User: An RNA-binding protein is rich in arginine and lysine, whose long, charged side chains are at home in water. How can a minibinder get a grip on such a surface? My target is the ribonuclease P protein component from Lentisphaera.

Target: MTEPSQDSHKKSLVTLSSDLSFPKSHRLVKGHEFRYMRENAESIRGKSIILCYAPAPDDQRRLGIVVSKRFHKHAVKRNRAKRIIREAYRHLQDKLPNCWFVIISRAHLSGKSSIEVQEELLKLIDKSKLV

Starting binder, 64 residues: MRIIFFITEDGSIVFVLYEEGRYVIYAWNEDRAIPLPPDMTEDEAIEAARERFPGAEIVVYDDE

Predicted complex (target, then binder):
């Protein structure tokens, strides 16, 4: 039995294995999957993100993250935006049904903290009536 | 895969996909599609979409 109080970095690594994993099978990767989202998804617009969702045809929760290139000319800033959105989603995903999700960044995201984006995502999930 | 999204001024989502030899402009959550001429480059398809949706915010899905 592993003691979580022995190493703070150790707890972080264990957490990724159970609740915050984001394996390739949980991502949207093909054009026909985005066509499905186009045809079936509802969307809710927030200030920093847009949440799109539809029932999962394969009964598997999946995520696609879309970030602006026009407002983040540096790869580091675009990768930061992806990480913020992915982290927010990972904290909330255990409460979500098996839907396909697309989260689209908006320009206002560049001035937001990860906590602010997480709070916004929670509000959009509440509006969607998914939980 | 690479998908270009446009967020229109009224908040609608439009995106451009390469399918079967051409780019197609899709309106999100609608049945309408606008196929573009074959052999357009990505930049040309983006400009065609930008002309249809002036002022739209452009975002990109970039999957490795």

Model: It has to offer enough nonpolar contact and hydrogen bonding to make up for the water it displaces. Every structure here is modelled, and every effect comes from comparing predicted interfaces, not from measurement.

User: What does G11R/E57Q do to the binder?

Model: G11 is in strand 2 and E57 in strand 5. Their contacts are unknown, because the starting design cannot be placed reliably on the target. Predicted binding is reduced. The variant is more positive, which may suit a basic target poorly, but it has no dependable placement either.

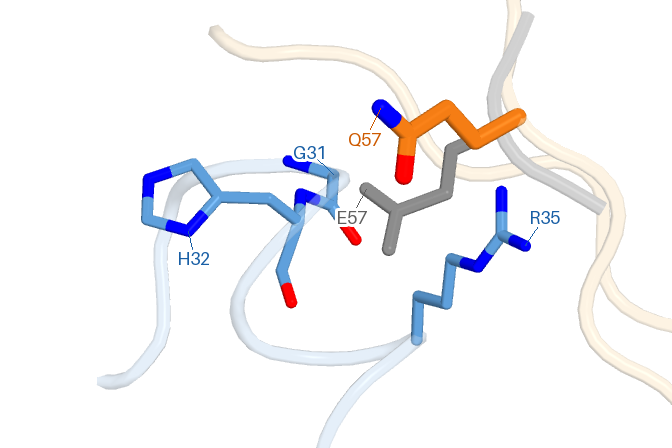
E57Q near target G31, H32 and R35, with the old binder laid onto the new pose, the old side chain gray, the new one orange and target residues blue. Only one of the repeated predictions is pictured each time, with dashes for its possible hydrogen bonds; the discussion ignores those that don't recur across predictions.

User: And I13M/E57P?

Model: This pairs a strand 2 mutation with another at E57, again with no known contacts. It comes out behind the starting design in the prediction. Proline lacks the backbone NH used in strand pairing, a possible cost, though the binding mode remains unresolved.

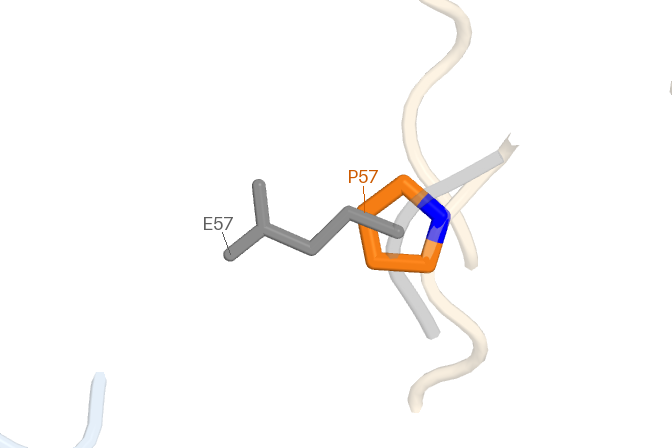
E57P, with the old binder laid onto the new pose and no target residue close enough to draw.

User: What about L17H/E57A?

Model: A strand 2 leucine becomes more polar and E57 loses its charge; neither has an established partner. The pair is computed to be unfavorable, and there is no trustworthy interface to explain why.

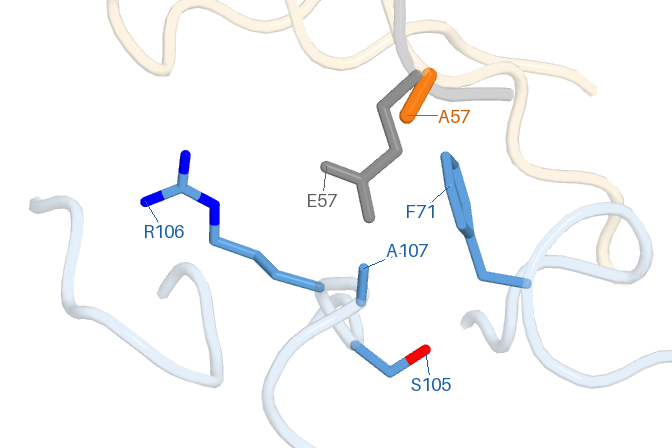
E57A with target F71, S105, R106 and A107.

User: How does W28I/D63M fare?

Model: Both are loop positions with undetermined contacts. Replacing the aromatic ring and the acid with aliphatic side chains is predicted to be harmful. The binder's position stays uncertain, as does the cause.

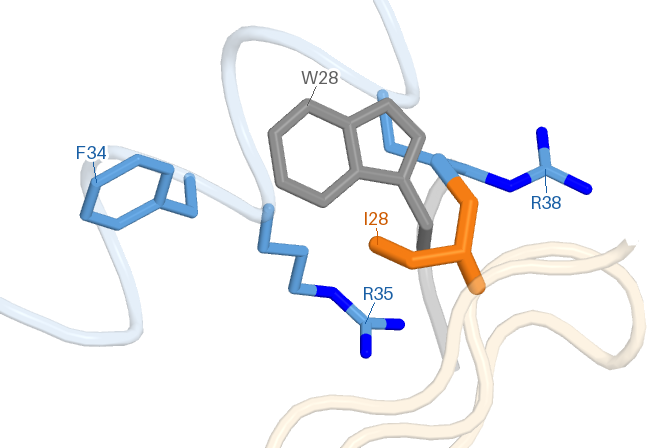
W28I near target F34, R35 and R38, with the old binder laid onto the new pose.

User: Suppose the mutations are N29R/I58F.

Model: N29 lies in a loop and I58 in strand 5, with no partners yet assignable. Adding a positive charge and a bulky ring is expected to reduce affinity. No clear docking emerges to show which matters.

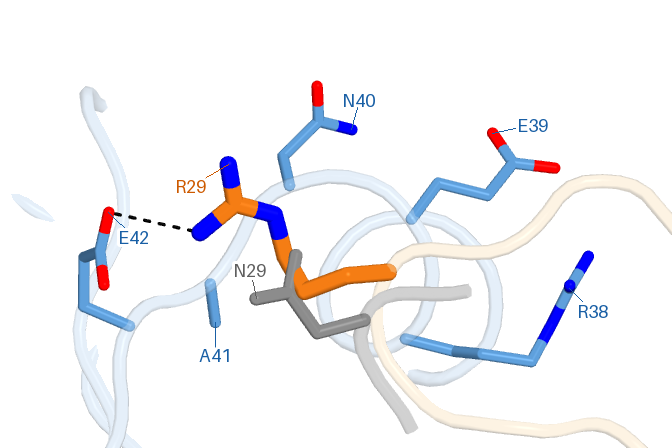
N29R with target R38, E39, N40, A41 and E42.

User: And L17D/D63Y?

Model: This puts an acid in strand 2 and removes one from the tail, where contacts are likewise unknown. Predicted binding is reduced, so the starting design remains the current lead. Aspartate generally suits strands poorly, but without a settled complex that is only a guess.

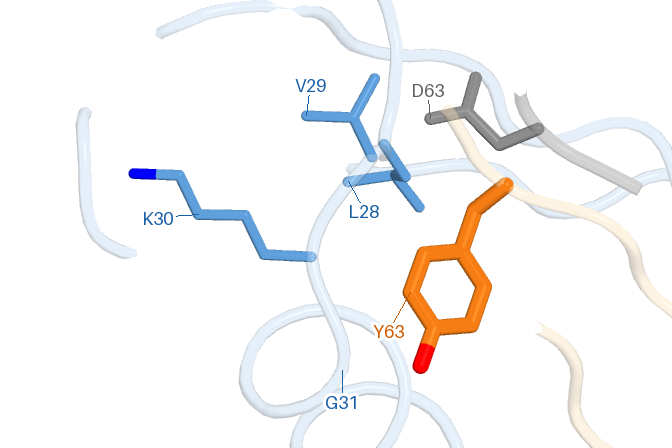
D63Y with target L28, V29, K30 and G31.

User: What happens with I7L/V59A?

Model: I7 in strand 1 and V59 in strand 5 are both beta-branched, and neither has defined contacts. Predicted binding is greatly improved, and this variant becomes the current lead. The binder now takes a definite position. Its L7 rests against target I50 and I104, while A59 just grazes target V66 through K69, I104 and S105. Leucine may fit the nonpolar patch while alanine lets strand 5 approach the target's strand, although their contributions cannot be separated.

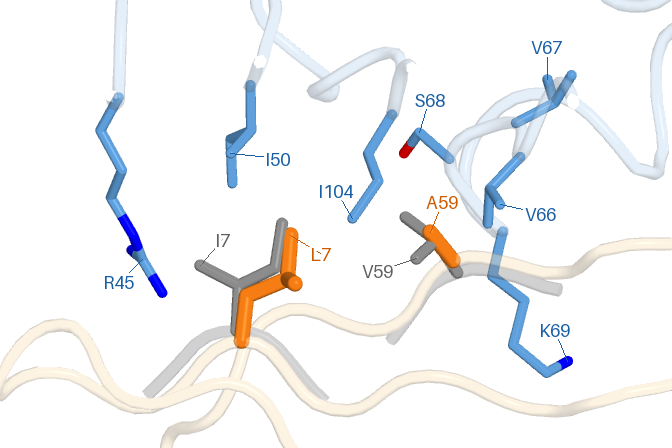
I7L/V59A with target R45, I50, V66, V67, S68, K69 and I104.

User: From there, what does A59T/V60F do?

Model: Next to the lightly touching A59, binder V60 forms a backbone-to-backbone hydrogen bond with target V67 and leans on target K69. The variant comes out far behind in the prediction and loses its defined placement. Extra bulk at either position may keep the two strands from pairing.

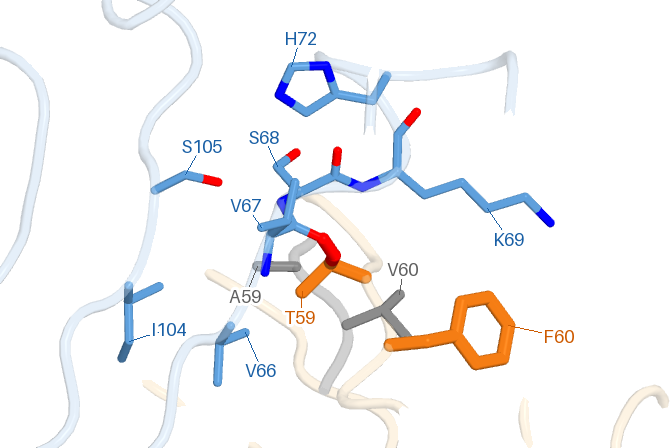
A59T/V60F with target V66, V67, S68, K69, H72, I104 and S105.

User: How about L7N/E64D?

Model: Binder L7 lies against target I50 and I104, while the terminal E64 has no lasting contact. These mutations are computed to be strongly unfavorable, and the binder can no longer be placed reliably. A polar amide facing two isoleucines is the likelier cause, though it is not tested alone.

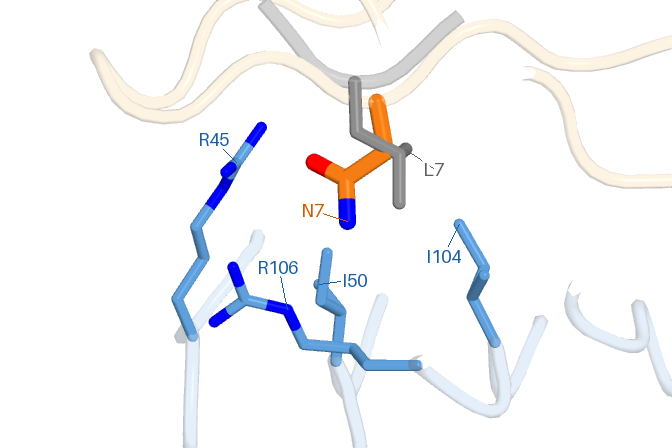
L7N near target R45, I50, I104 and R106, with the variant laid onto the earlier design's pose.

User: What about E30S/D31N?

Model: Both loop residues hydrogen-bond to target R38 through their backbones. The pair is predicted to be helpful and is carried forward. S30 and N31 keep those bonds, so the acids are not needed for them, while binder D63 loses a salt bridge with target R27. These contacts do not explain the gain.

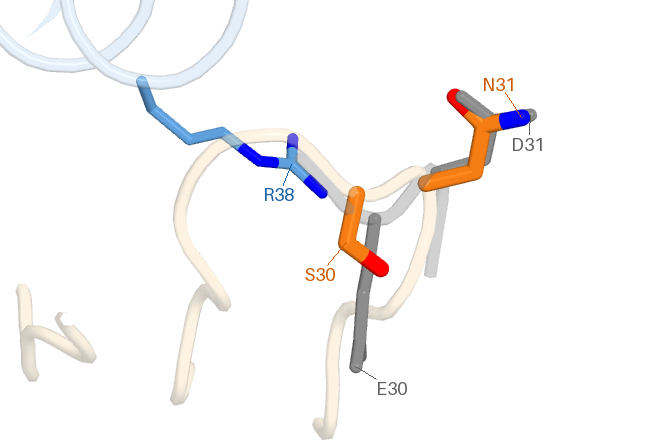
E30S/D31N with target R38.

User: And F5M/I58Q?

Model: Binder F5, in strand 1, touches target F34 and V66. I58 lies against target K69 and pairs with its backbone. Predicted binding is sharply reduced. Both new residues keep those partners, but the surroundings shift. Binder M1, L7 and T8 lose target G31, I50 and R45, respectively, while binder L7, D10 and I13 gain target S68, R45 and I104. Perhaps the rigid ring or the strand-favoring isoleucine holds an alignment that flexible side chains cannot.

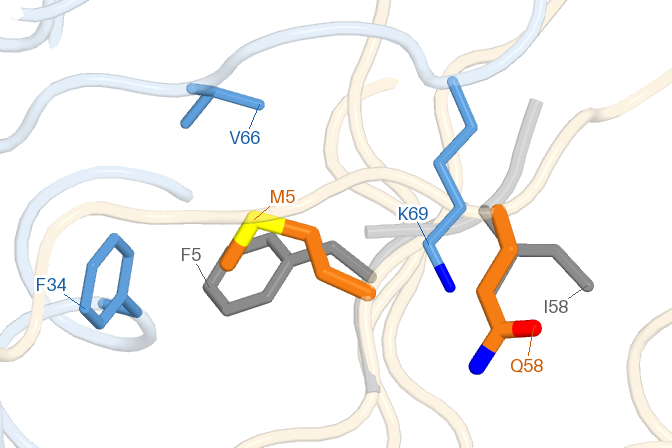
F5M/I58Q near target F34, V66 and K69, with the old binder laid onto the new pose.

User: What does N29S/A59L give?

Model: Binder N29 shares a backbone hydrogen bond with target R38, and A59 only brushes the target. The variant comes out behind in the prediction. S29 keeps the bond, and L59 presses against target V66, V67, S68 and I104. Despite some added contacts elsewhere, binder L7 leaves target I104, and binder T8 and S12 lose their bonds to target R45. Leucine may wedge the sheet out of position, though the serine could also contribute.

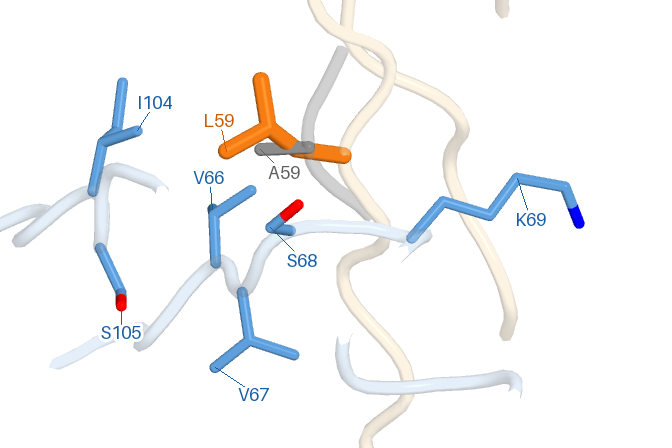
A59L with target V66, V67, S68, K69, I104 and S105.

User: And N29H/R32A?

Model: Both of these loop residues bond to target R38 through the main chain. Predicted binding is essentially unchanged, and the current lead stays. Both bonds persist, plausibly because they need no particular side chain. H29 adds a hydrogen bond to the backbone of target A41, without a net benefit for the pair.

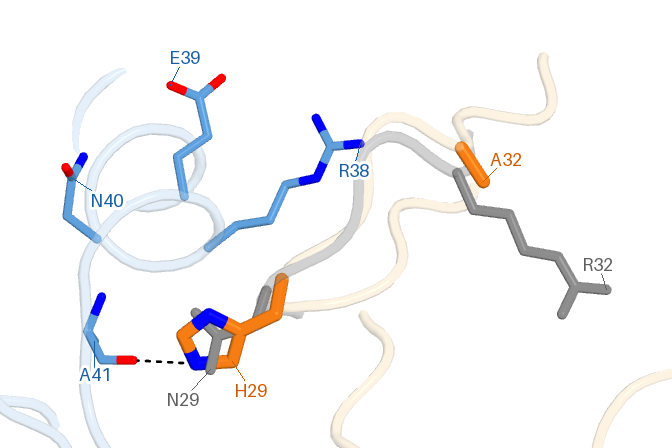
N29H/R32A with target R38, E39, N40 and A41.

User: How does F15V/V24I do?

Model: Binder F15, in strand 2, contacts target F34 and R38, while V24 in strand 3 has no consistent target partner. The mutations are expected to enhance affinity and join the current lead. V15 retains only target R38, and I24 stays off the interface. Binder F5 trades target F34 for I104, and binder W28 gains a hydrogen bond to the backbone of target A41. Binder L17 and E19 let go of target G31 and R35. The sheet may be settling into a better fit, through either mutation.

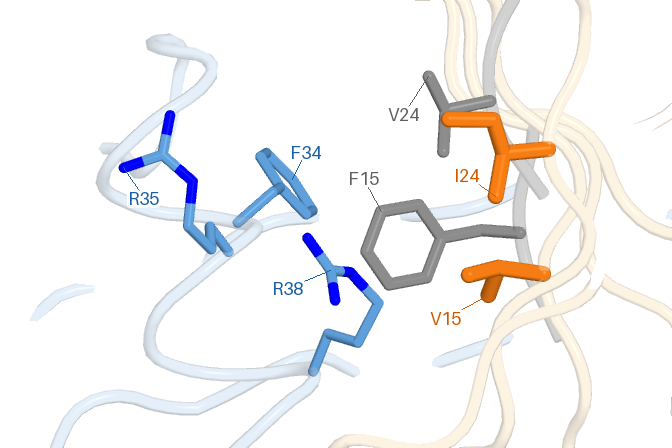
F15V/V24I with target F34, R35 and R38.

User: What about F5Y/A33S?

Model: Binder F5 now sits against target V66 and I104, and A33 in strand 4 makes no regular contact. This variant comes out ahead in the prediction and becomes the current lead. Y5 keeps the ring's partners, S33 gains none, and binder N29 now meets target N40. Tyrosine preserves the aromatic surface, but neither new hydroxyl shows a bond to the target, so the source of the gain is unclear.

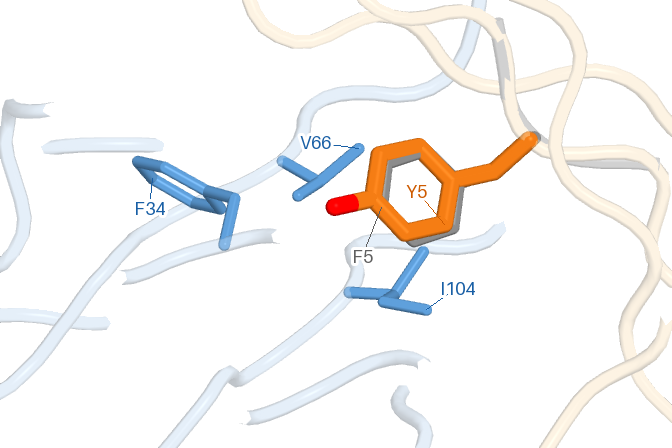
F5Y with target F34, V66 and I104.

User: And I3V/A27M?

Model: Binder I3, in strand 1, rests on target F34, while A27 in strand 3 scarcely reaches target R38. The pair is predicted to be very harmful. V3 loses its hold on the target, M27 gains nothing, and binder N29 parts from target N40. Valine may be too short to reach the ring, although methionine could also disturb the neighboring loop.

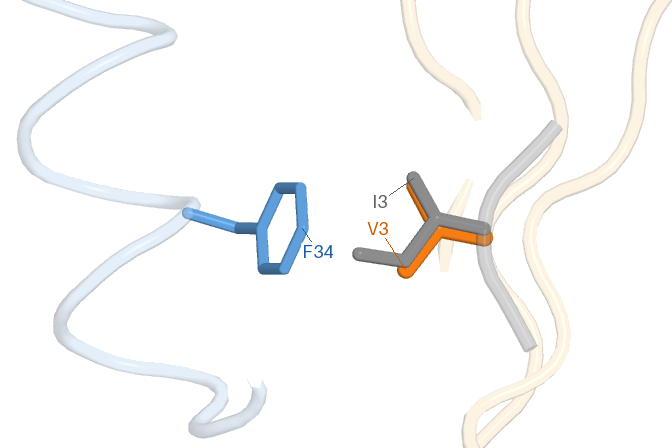
I3V with target F34.

User: What does S30Q/E64D do?

Model: In the current lead, S30 only skims target R38 and E39, and E64 has no stable partner. The mutations are expected to reduce affinity greatly. Q30 and D64 engage the target no more than before. Binder E19 gains a salt bridge with target R35, while binder N29 loses target N40. The loop may shift, but these small differences hardly explain so large an effect.

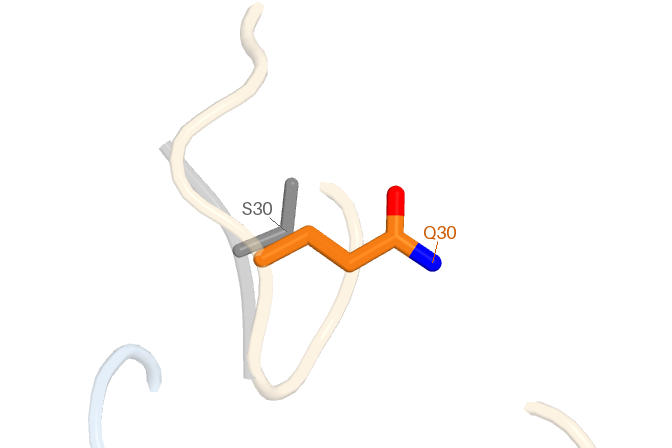
S30Q, with no target residue close enough to draw.

User: Which design is best overall?

Model: The one carrying F5Y/I7L/F15V/V24I/E30S/D31N/A33S/V59A. Its predicted binding is far better than the starting design's, and its interface is modelled with confidence.

Final binder: MRIIYFLTEDGSIVVVLYEEGRYIIYAWNSNRSIPLPPDMTEDEAIEAARERFPGAEIAVYDDE

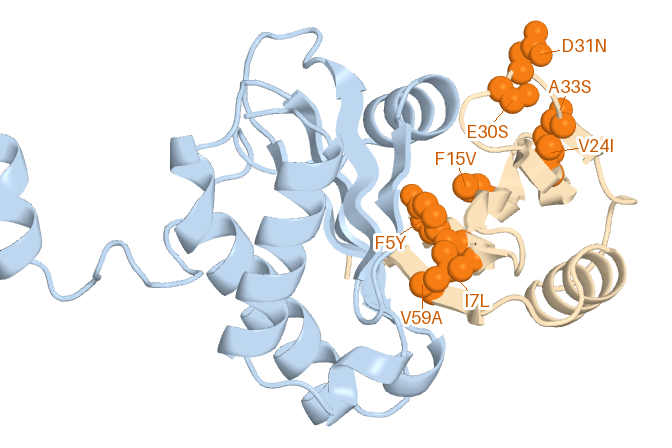
The whole final complex, with the target pale blue, the binder pale orange and side chains that differ from the start as orange spheres.

User: So what does this target want from a binder?

Model: The predictions favor strand pairing backed by nonpolar contact. Binder I58 and V60 pair with the backbone of target K69 and V67, with a small alanine between them. Nearby, binder E57 forms a salt bridge with target R106.

The target's F34, I50, V66 and I104 are covered by binder M1, I3, Y5, L7 and Y61. The favored choices are isoleucine at 3, an aromatic ring at 5 and leucine at 7.

The target's R38 meets binder V15, Y26 and W28, whose large ring also reaches target M37, A41 and C52. Backbone hydrogen bonds link binder N29 to target R38, and binder T8 and S12 to target R45. Basic as the target is, neutral residues serve well at binder positions 30 and 31.

The predictions argue against more bulk at binder 59 and 60, a polar residue at 7, a shorter one at 3, and flexible replacements at 5 and 58. Every variant changes two residues, so each of these preferences remains an inference.